The binder covered a patch on a VapC family toxin from a type II toxin-antitoxin system of Terriglobia. This surface joined a helix bearing several leucines to the C-terminal strand, offering both hydrophobic side chains to pack against and backbone groups for hydrogen bonding. All structures and outcomes described here were predicted by computation, and none was tested at the bench.

The target sequence was: MRLLLDTHIVLWWLLGDKQLPLLARKLVSDRGNTIFVSPVSIWEIRLKESLGKLSVPADFELRLNAESFEALPLTAKHAHAAGTLPWHHRDPFDRMLVAQAQVEKLQLLTADGVVGAYGSFVVVC

The starting binder, a nanobody numbered sequentially along its chain, was: EVQLVESGGGLVQTGGSLRLSCTASGSILRFNSMGWYRQVPGTQYELVAGISRTGFIIYEDSVKGRFTISRDNAKNTLYLQMNSLKPEDTGMYYCAGDDSDTRQGSWGQGTQVTVSS

Computed backbone of the complex, before any changes:
Amino acid sequence: MRLLLDTHIVLWWLLGDKQLPLLARKLVSDRGNTIFVSPVSIWEIRLKESLGKLSVPADFELRLNAESFEALPLTAKHAHAAGTLPWHHRDPFDRMLVAQAQVEKLQLLTADGVVGAYGSFVVVC
Amino acid sequence: EVQLVESGGGLVQTGGSLRLSCTASGSILRFNSMGWYRQVPGTQYELVAGISRTGFIIYEDSVKGRFTISRDNAKNTLYLQMNSLKPEDTGMYYCAGDDSDTRQGSWGQGTQVTVSS
């Protein structure tokens, strides 16, 4: 499978957080899957850290770079697609991830049930 | 807290069939995803089949075409239809769900499946 991770899944995986769903743990650990991470998620994490809403370990970038994750660059095509999404979800970070998954024909892995409204390419876990 | 109870395990010959059931004490719609996991003694738990709330389904490669996961939301029940069983399918089978409220996995007690030559 070709999976784009939402921001919480990225964070929970890298921190070894117990909140990581069982299905997500299996899908991300399966070496037969290609795992994508968007700079949108990195931006969201750093923004929340700067606002004092998230504590990020000093070795976060080292942990991320040690994974076999593929980078998913953000493009103008993704931004245009995000701007035309139905209003099932209002968070601009999540809307951008949905748009990227849709345009790049990836499945989006998320623990947020509301995001599931965007279609069957959203794997809610 | 929603409890999960498995049934339908047993002893069956190679080539046989079994249907596992997992009944929840409440609505299974609170689970973002559910799955069947198996363990052979001395091994880690392995996902056999999983289903998300949006209908996404995954199978372990060795069971594709032989096993079918399904759920009945009205009965709050998850199923695993196991056909063309092989001795290597022997193990303890667990139902588990990713609870959206607690953010923790809920596990059943397990049901034994034994496939004889």

At the helix, binder D98 lay against target P21 and L22 and hydrogen-bonded to the backbone of L22 and L23, while framework residues W107 and L47 met target L22 and K26, respectively. Binder S33 bridged target L23 and C125, and binder N32, T54 and F56 lined the strand and its surroundings. Each design was made from, and compared with, the best so far, termed the incumbent.

## Design 1: N32Y/D98N/R103E

Carrying N32Y/D98N/R103E, the binder formed a far weaker predicted interaction than the incumbent did. No reliable pose emerged. Tyrosine may have disrupted the hydrogen bonds from binder N32 to the backbone of target A111 and C125, while D98N removed a charge beside the helix backbone and R103E reversed another. Their individual effects could not be separated.

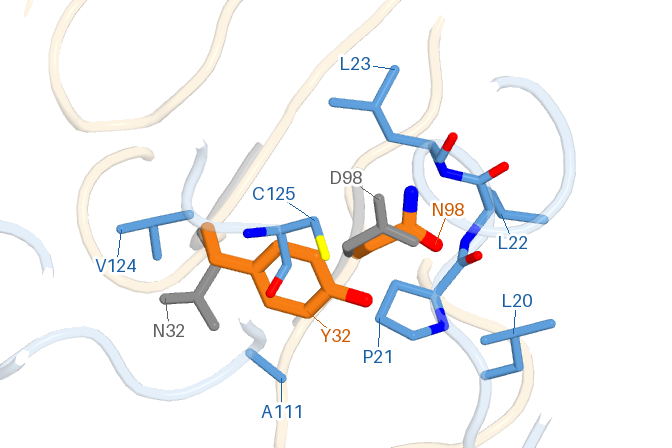
N32Y and D98N are overlaid on the earlier pose near target L22, L23, A111 and C125, with old side chains gray, new ones orange and target residues blue. Throughout, dashed lines are the polar contacts of just the one model drawn; the text counts only contacts that most of the models share.

## Design 2: I58L/R103H

The computed verdict on I58L/R103H was that it greatly destabilized binding. Binder I58 had only grazed target M1, L23 and L27, and R103 had been similarly loose against target W12, K18, Q19 and A111. The variant could not be placed with confidence, and these marginal contacts did not explain the loss.

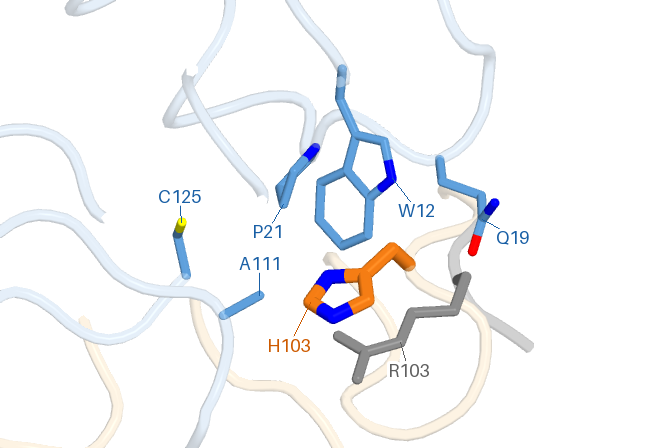
R103H is superimposed on the earlier pose beside target W12, Q19 and A111.

## Design 3: R103H

For R103H alone, predicted binding was far lower. The complex was again uncertain, showing that this CDR3 mutation was damaging without I58L. Histidine is shorter than arginine and usually neutral, so reach or charge may have mattered in the starting binder, although the light contacts of R103 offered little evidence.

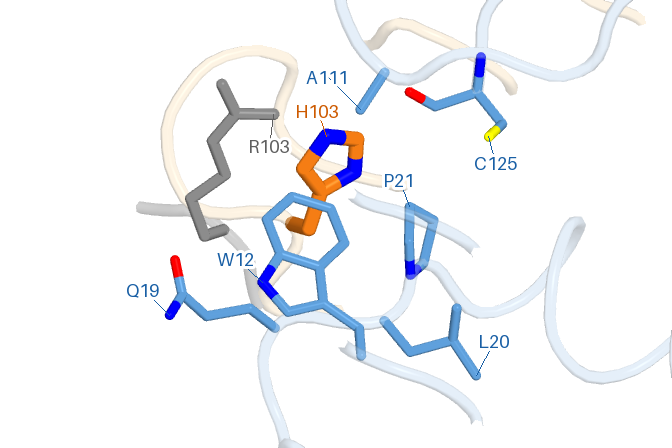
R103H is laid onto the earlier pose among target W12, Q19, P21 and C125.

## Design 4: T54P/F56V

Much weaker binding was computed for T54P/F56V. In the incumbent's CDR2, T54 rested on target G116 and V124 and hydrogen-bonded to the V122 backbone, while F56 covered target M1, Q107 and V123. Proline cannot donate a hydrogen bond and valine spans less surface than phenylalanine, so either could account for the absence of a dependable pose.

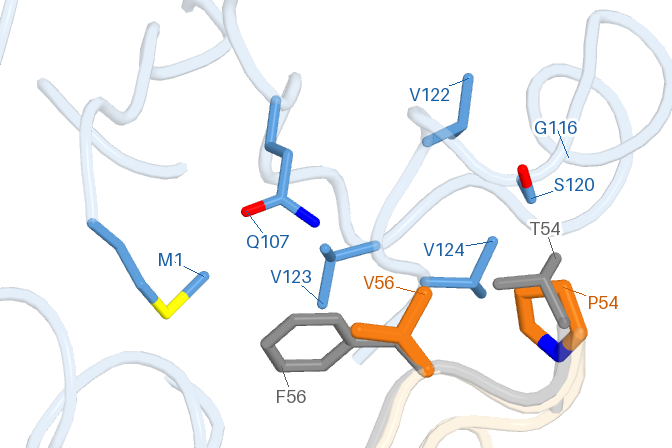
T54P and F56V are overlaid on the earlier pose against target M1, Q107, G116 and V122 to V124.

## Design 5: S52K/R103S

Modelled binding, given S52K/R103S, dropped sharply. Binder S52 had sat just within reach of target V123 and V124, where a long, charged lysine would plausibly fit poorly. R103S also removed the arginine near target W12 and Q19. With the new arrangement unresolved, neither mutation could be singled out.

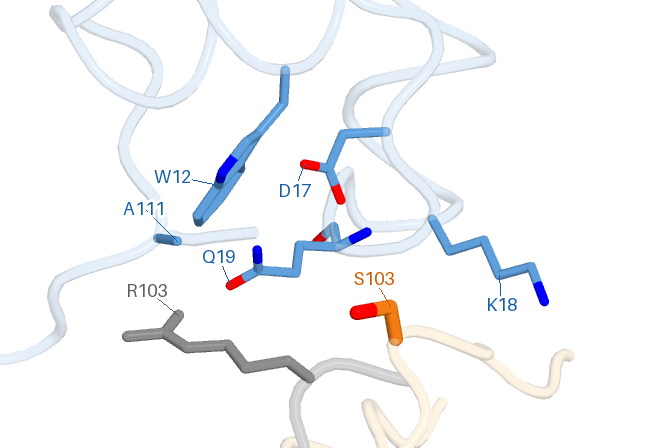
R103S is shown with target W12, K18, Q19 and A111.

## Design 6: S33Y/S52Q/F56E

Modelling suggested that, upon S33Y/S52Q/F56E, the binder lost much of its affinity. No convincing complex was obtained. Enlarging both serines may have crowded target L23 and the C-terminal segment, and glutamate put a charge where the F56 ring had met nonpolar target M1 and V123. The starting binder remained the incumbent.

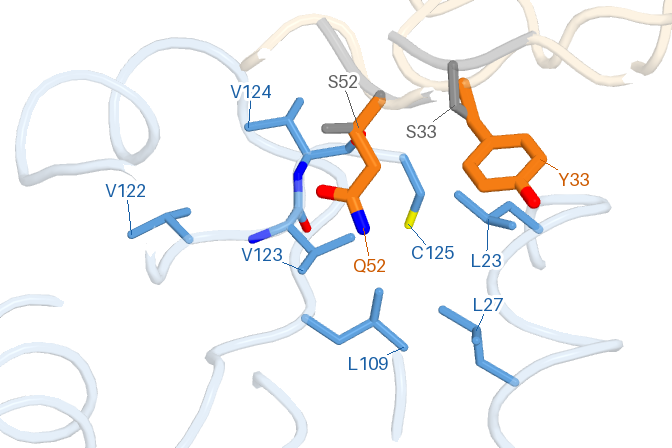
S33Y and S52Q are placed on the earlier pose near target L23, V123, V124 and C125.

## Design 7: N32G/G105N

With N32G/G105N, the binder formed a stronger predicted interaction, and this design became the incumbent. Binder N105 packed against target L22, which glycine had scarcely reached, and framework Y37 gained contact with the same leucine. G32, however, gave up the hydrogen bonds to target A111 and C125. Better burial of L22 may have outweighed that loss, but neither mutation was tried alone.

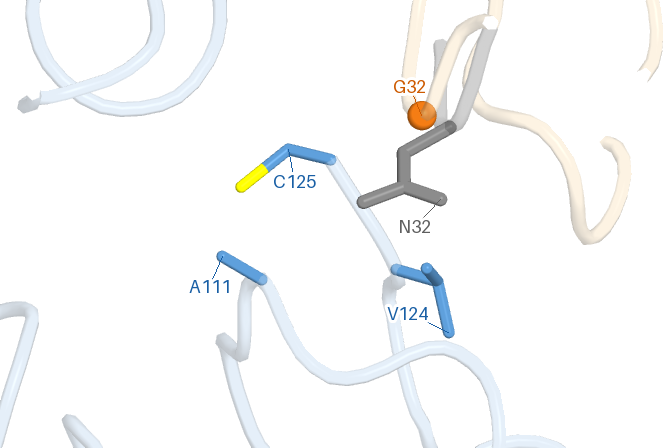
N32G is shown beside target A111, V124 and C125.

## Design 8: A96T/R103H/N105S

The combination A96T/R103H/N105S was predicted to stabilize binding, and all three mutations were carried forward. Binder T96 packed on target L22 more fully than alanine had, perhaps through its branched side chain, and S105 kept contact with that leucine. H103 lay against target W12 and Q19, as R103 had come to do in design 7. A histidine that had been harmful in the starting binder was thus accommodated here, though not necessarily beneficial itself.

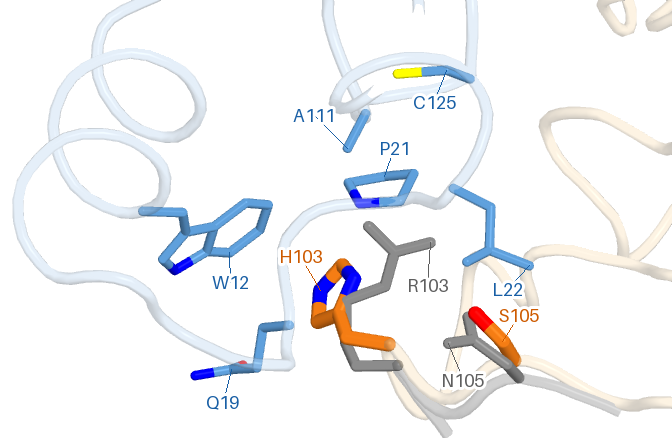
R103H and N105S are shown with target W12, Q19, P21 and L22.

## Design 9: S33L/H103T/S105V

For S33L/H103T/S105V, expected binding was much lower. The binder's position became uncertain. Leucine may have been too bulky for the place S33 occupied between target L23 and C125, as was suspected for tyrosine. Losing the histidine ring against target W12, or adding a branched valine beside target L22, could also have contributed.

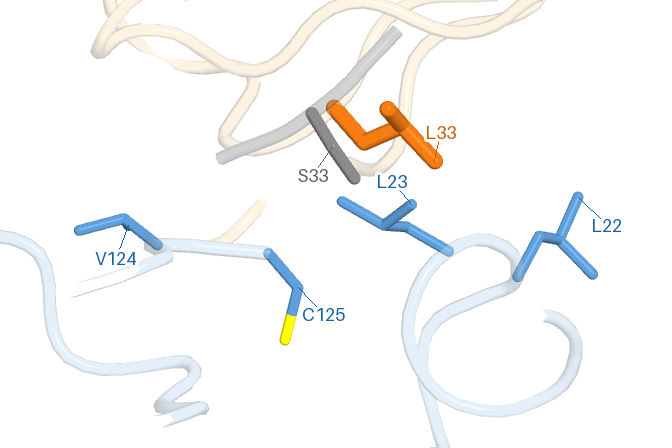
S33L is shown among target L22, L23, V124 and C125.

## Design 10: S105K

Calculations for S105K gave far weaker binding. They yielded no trustworthy pose, and here a single mutation was responsible. Glycine, asparagine and serine had all been accommodated next to target L22, which suggested that lysine was too long, or its charge too costly, for this hydrophobic spot.

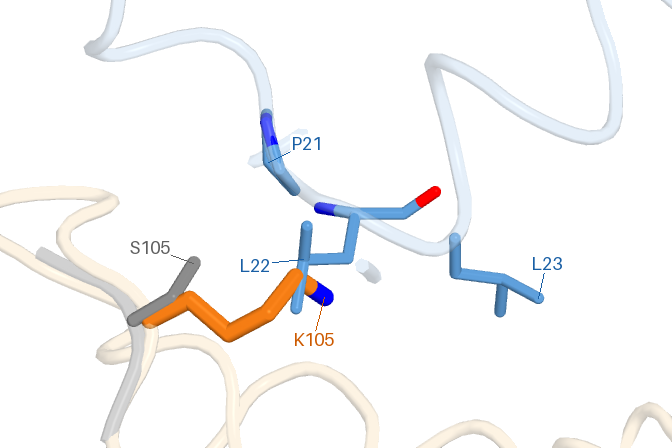
S105K is superimposed on the earlier pose next to target P21, L22 and L23.

## Design 11: S52K/F56Y

Given S52K/F56Y, predicted binding fell steeply. Binder F56 had been nestled against target M1, L27 and V123, a nonpolar setting with little to offer a tyrosine hydroxyl. S52K appeared for a second time in a design lacking a credible pose, which cast suspicion on the lysine without isolating it.

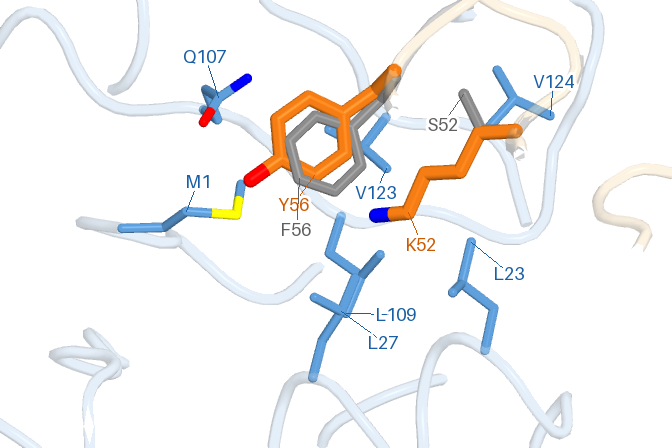
F56Y and S52K are overlaid on the earlier pose near target M1, L27, V123 and V124.

## Design 12: I58L

Modelling indicated that the binder gained affinity upon I58L, which was retained. Moving the side-chain branch shifted the packing of position 58 from target K26 to L23, and this leucine pairing may have compensated for a lost backbone hydrogen bond between binder R53 and target V124. The result was consistent with R103H having caused the loss in design 2.

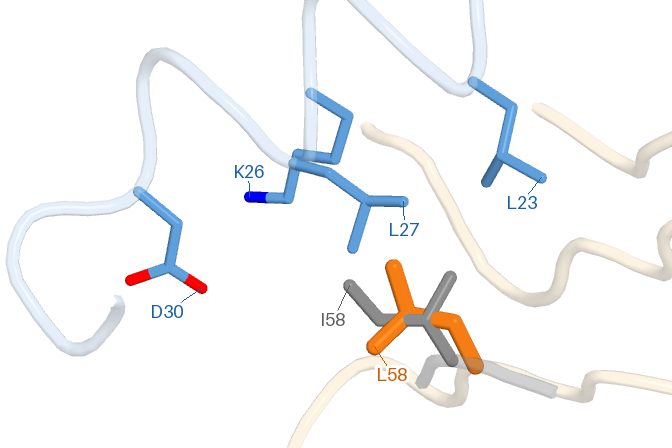
I58L is shown against target L23, K26 and L27.

## Design 13: G50S/T54P

Bearing G50S/T54P, the binder made a far weaker modelled interaction than the incumbent. As in design 4, proline removed the T54 hydroxyl from beside the target V122 backbone, and no well-defined complex resulted. G50S also introduced a side chain near target L23, so crowding was another possible cause.

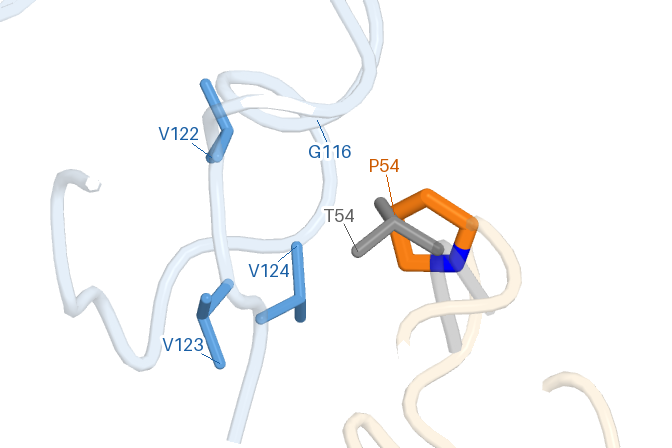
T54P is shown beside target G116, V122, V123 and V124.

## Design 14: G32N/L58Y

The prediction for G32N/L58Y was that it stabilized binding, making this the incumbent. The restored N32 again hydrogen-bonded to the backbone of target A111 and C125 and packed on V124 and C125, while binder S52 gained a hydrogen bond to the target V124 backbone. Y58 traded target L23 for K26, whose aliphatic stem can support an aromatic ring. The reversion hinted that glycine had not driven the gain in design 7, although both steps involved a second mutation.

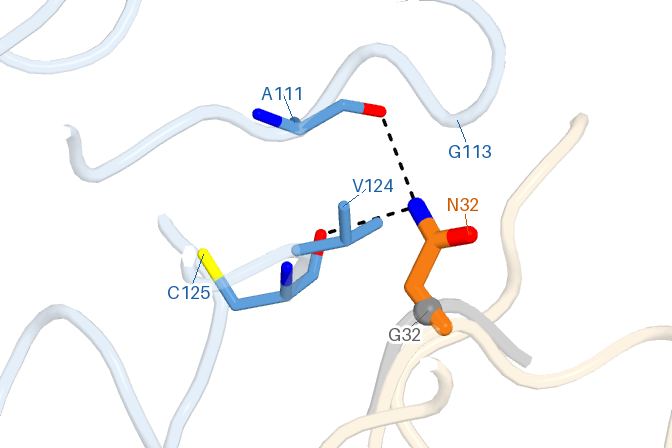
G32N is shown with target A111, G113, V124 and C125.

## Design 15: Y58S

For Y58S, computed binding was lower, so the tyrosine stayed. Serine lost the packing against target K26 and merely brushed L23 and L27. Binder D98 also lost its hydrogen bond to the target L23 backbone, suggesting that a large residue at position 58 helped to seat the helix.

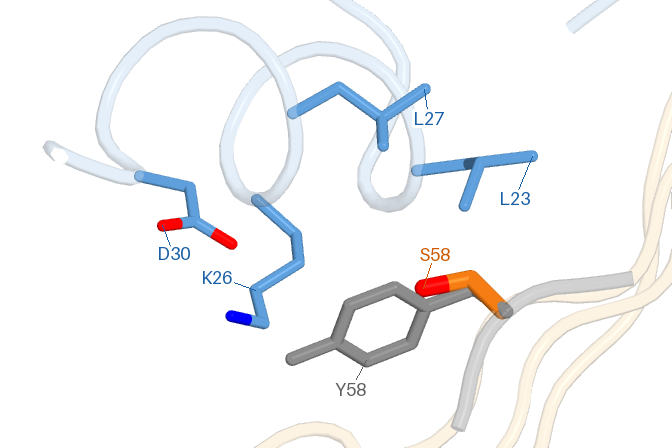
Y58S is shown facing target L23, K26, L27 and D30.

## Design 16: N32T/F56N

Greatly weakened binding was computed for N32T/F56N. The variant had no reliable placement on the target. Threonine probably could not reproduce the hydrogen bonds of the N32 amide, and a small, polar asparagine seemed a poor substitute for phenylalanine against target M1, L27 and V123. Either change might have sufficed.

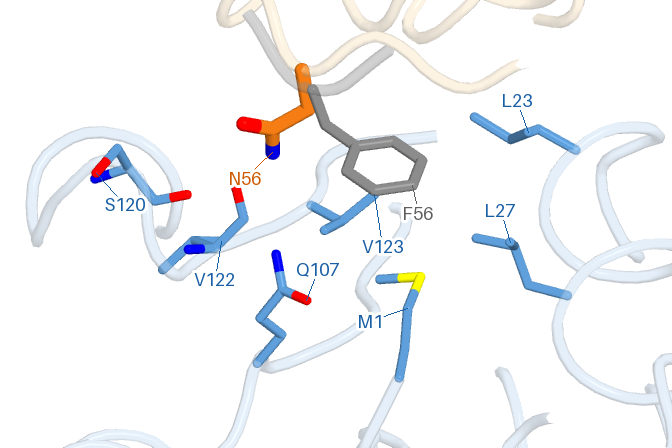
F56N is laid onto the earlier pose near target M1, L27 and V123.

## Design 17: Y58D/D98Y

Predicted binding, given Y58D/D98Y, dropped heavily, and the binder adopted a different pose. There, Y98 hydrogen-bonded to the backbone of target L14 and both bonded to and packed on target R63, while D58 lay on target L62, close to the like charge of E61. Replacing two residues that had held the helix probably undermined the original arrangement, and the new contacts did not make up for it.

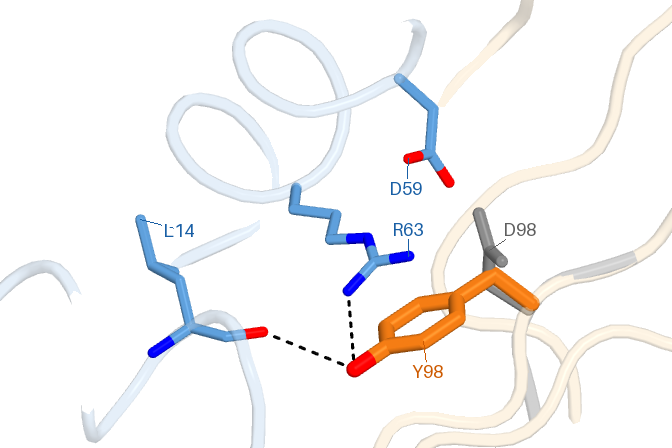
D98Y is shown near target L14, D59 and R63, with the old binder laid onto the new pose.

## The resulting interface

Design 14 was the best overall, with far stronger predicted binding than the starting nanobody and a confidently modelled interface. Its net mutations were L58-site and CDR3 changes, I58Y/A96T/R103H/G105S, since position 32 had returned to asparagine.

Its sequence was: EVQLVESGGGLVQTGGSLRLSCTASGSILRFNSMGWYRQVPGTQYELVAGISRTGFIYYEDSVKGRFTISRDNAKNTLYLQMNSLKPEDTGMYYCTGDDSDTHQSSWGQGTQVTVSS

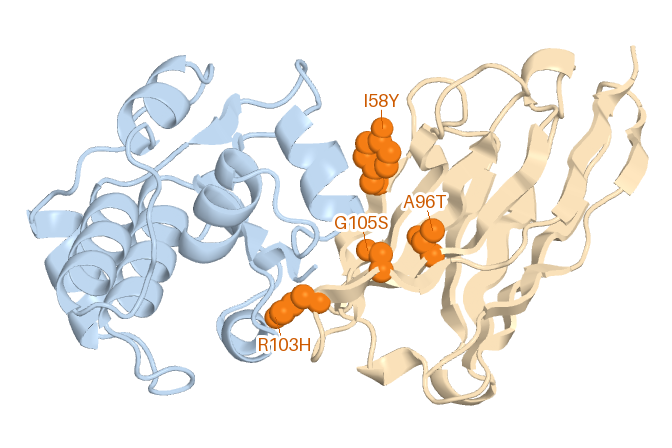
The final complex is shown with the target pale blue, the binder pale orange and side chains differing from the start as orange spheres.

The predictions favored a binder that held both the helix and the C-terminal strand. On the helix, this meant surrounding target L22 with aromatic Y37 and W107 and compact T96 and S105, keeping aspartate at 98 for the backbone, and placing a large, uncharged residue at 58, alongside L47, near target K26. Along the strand, they favored short polar side chains, N32, S52 and T54, that hydrogen-bonded to the target backbone, together with a small residue at 33 and phenylalanine at 56. Binder position 103, beside target W12 and Q19, accepted arginine or histidine depending on the rest of the sequence.

Single mutations argued most directly against lysine at binder position 105 and serine at 58. Less certainly, because they appeared only in combinations, the predictions also disfavored bulk at 33, long side chains at 52, proline at 54, and the replacements tried for F56 and D98.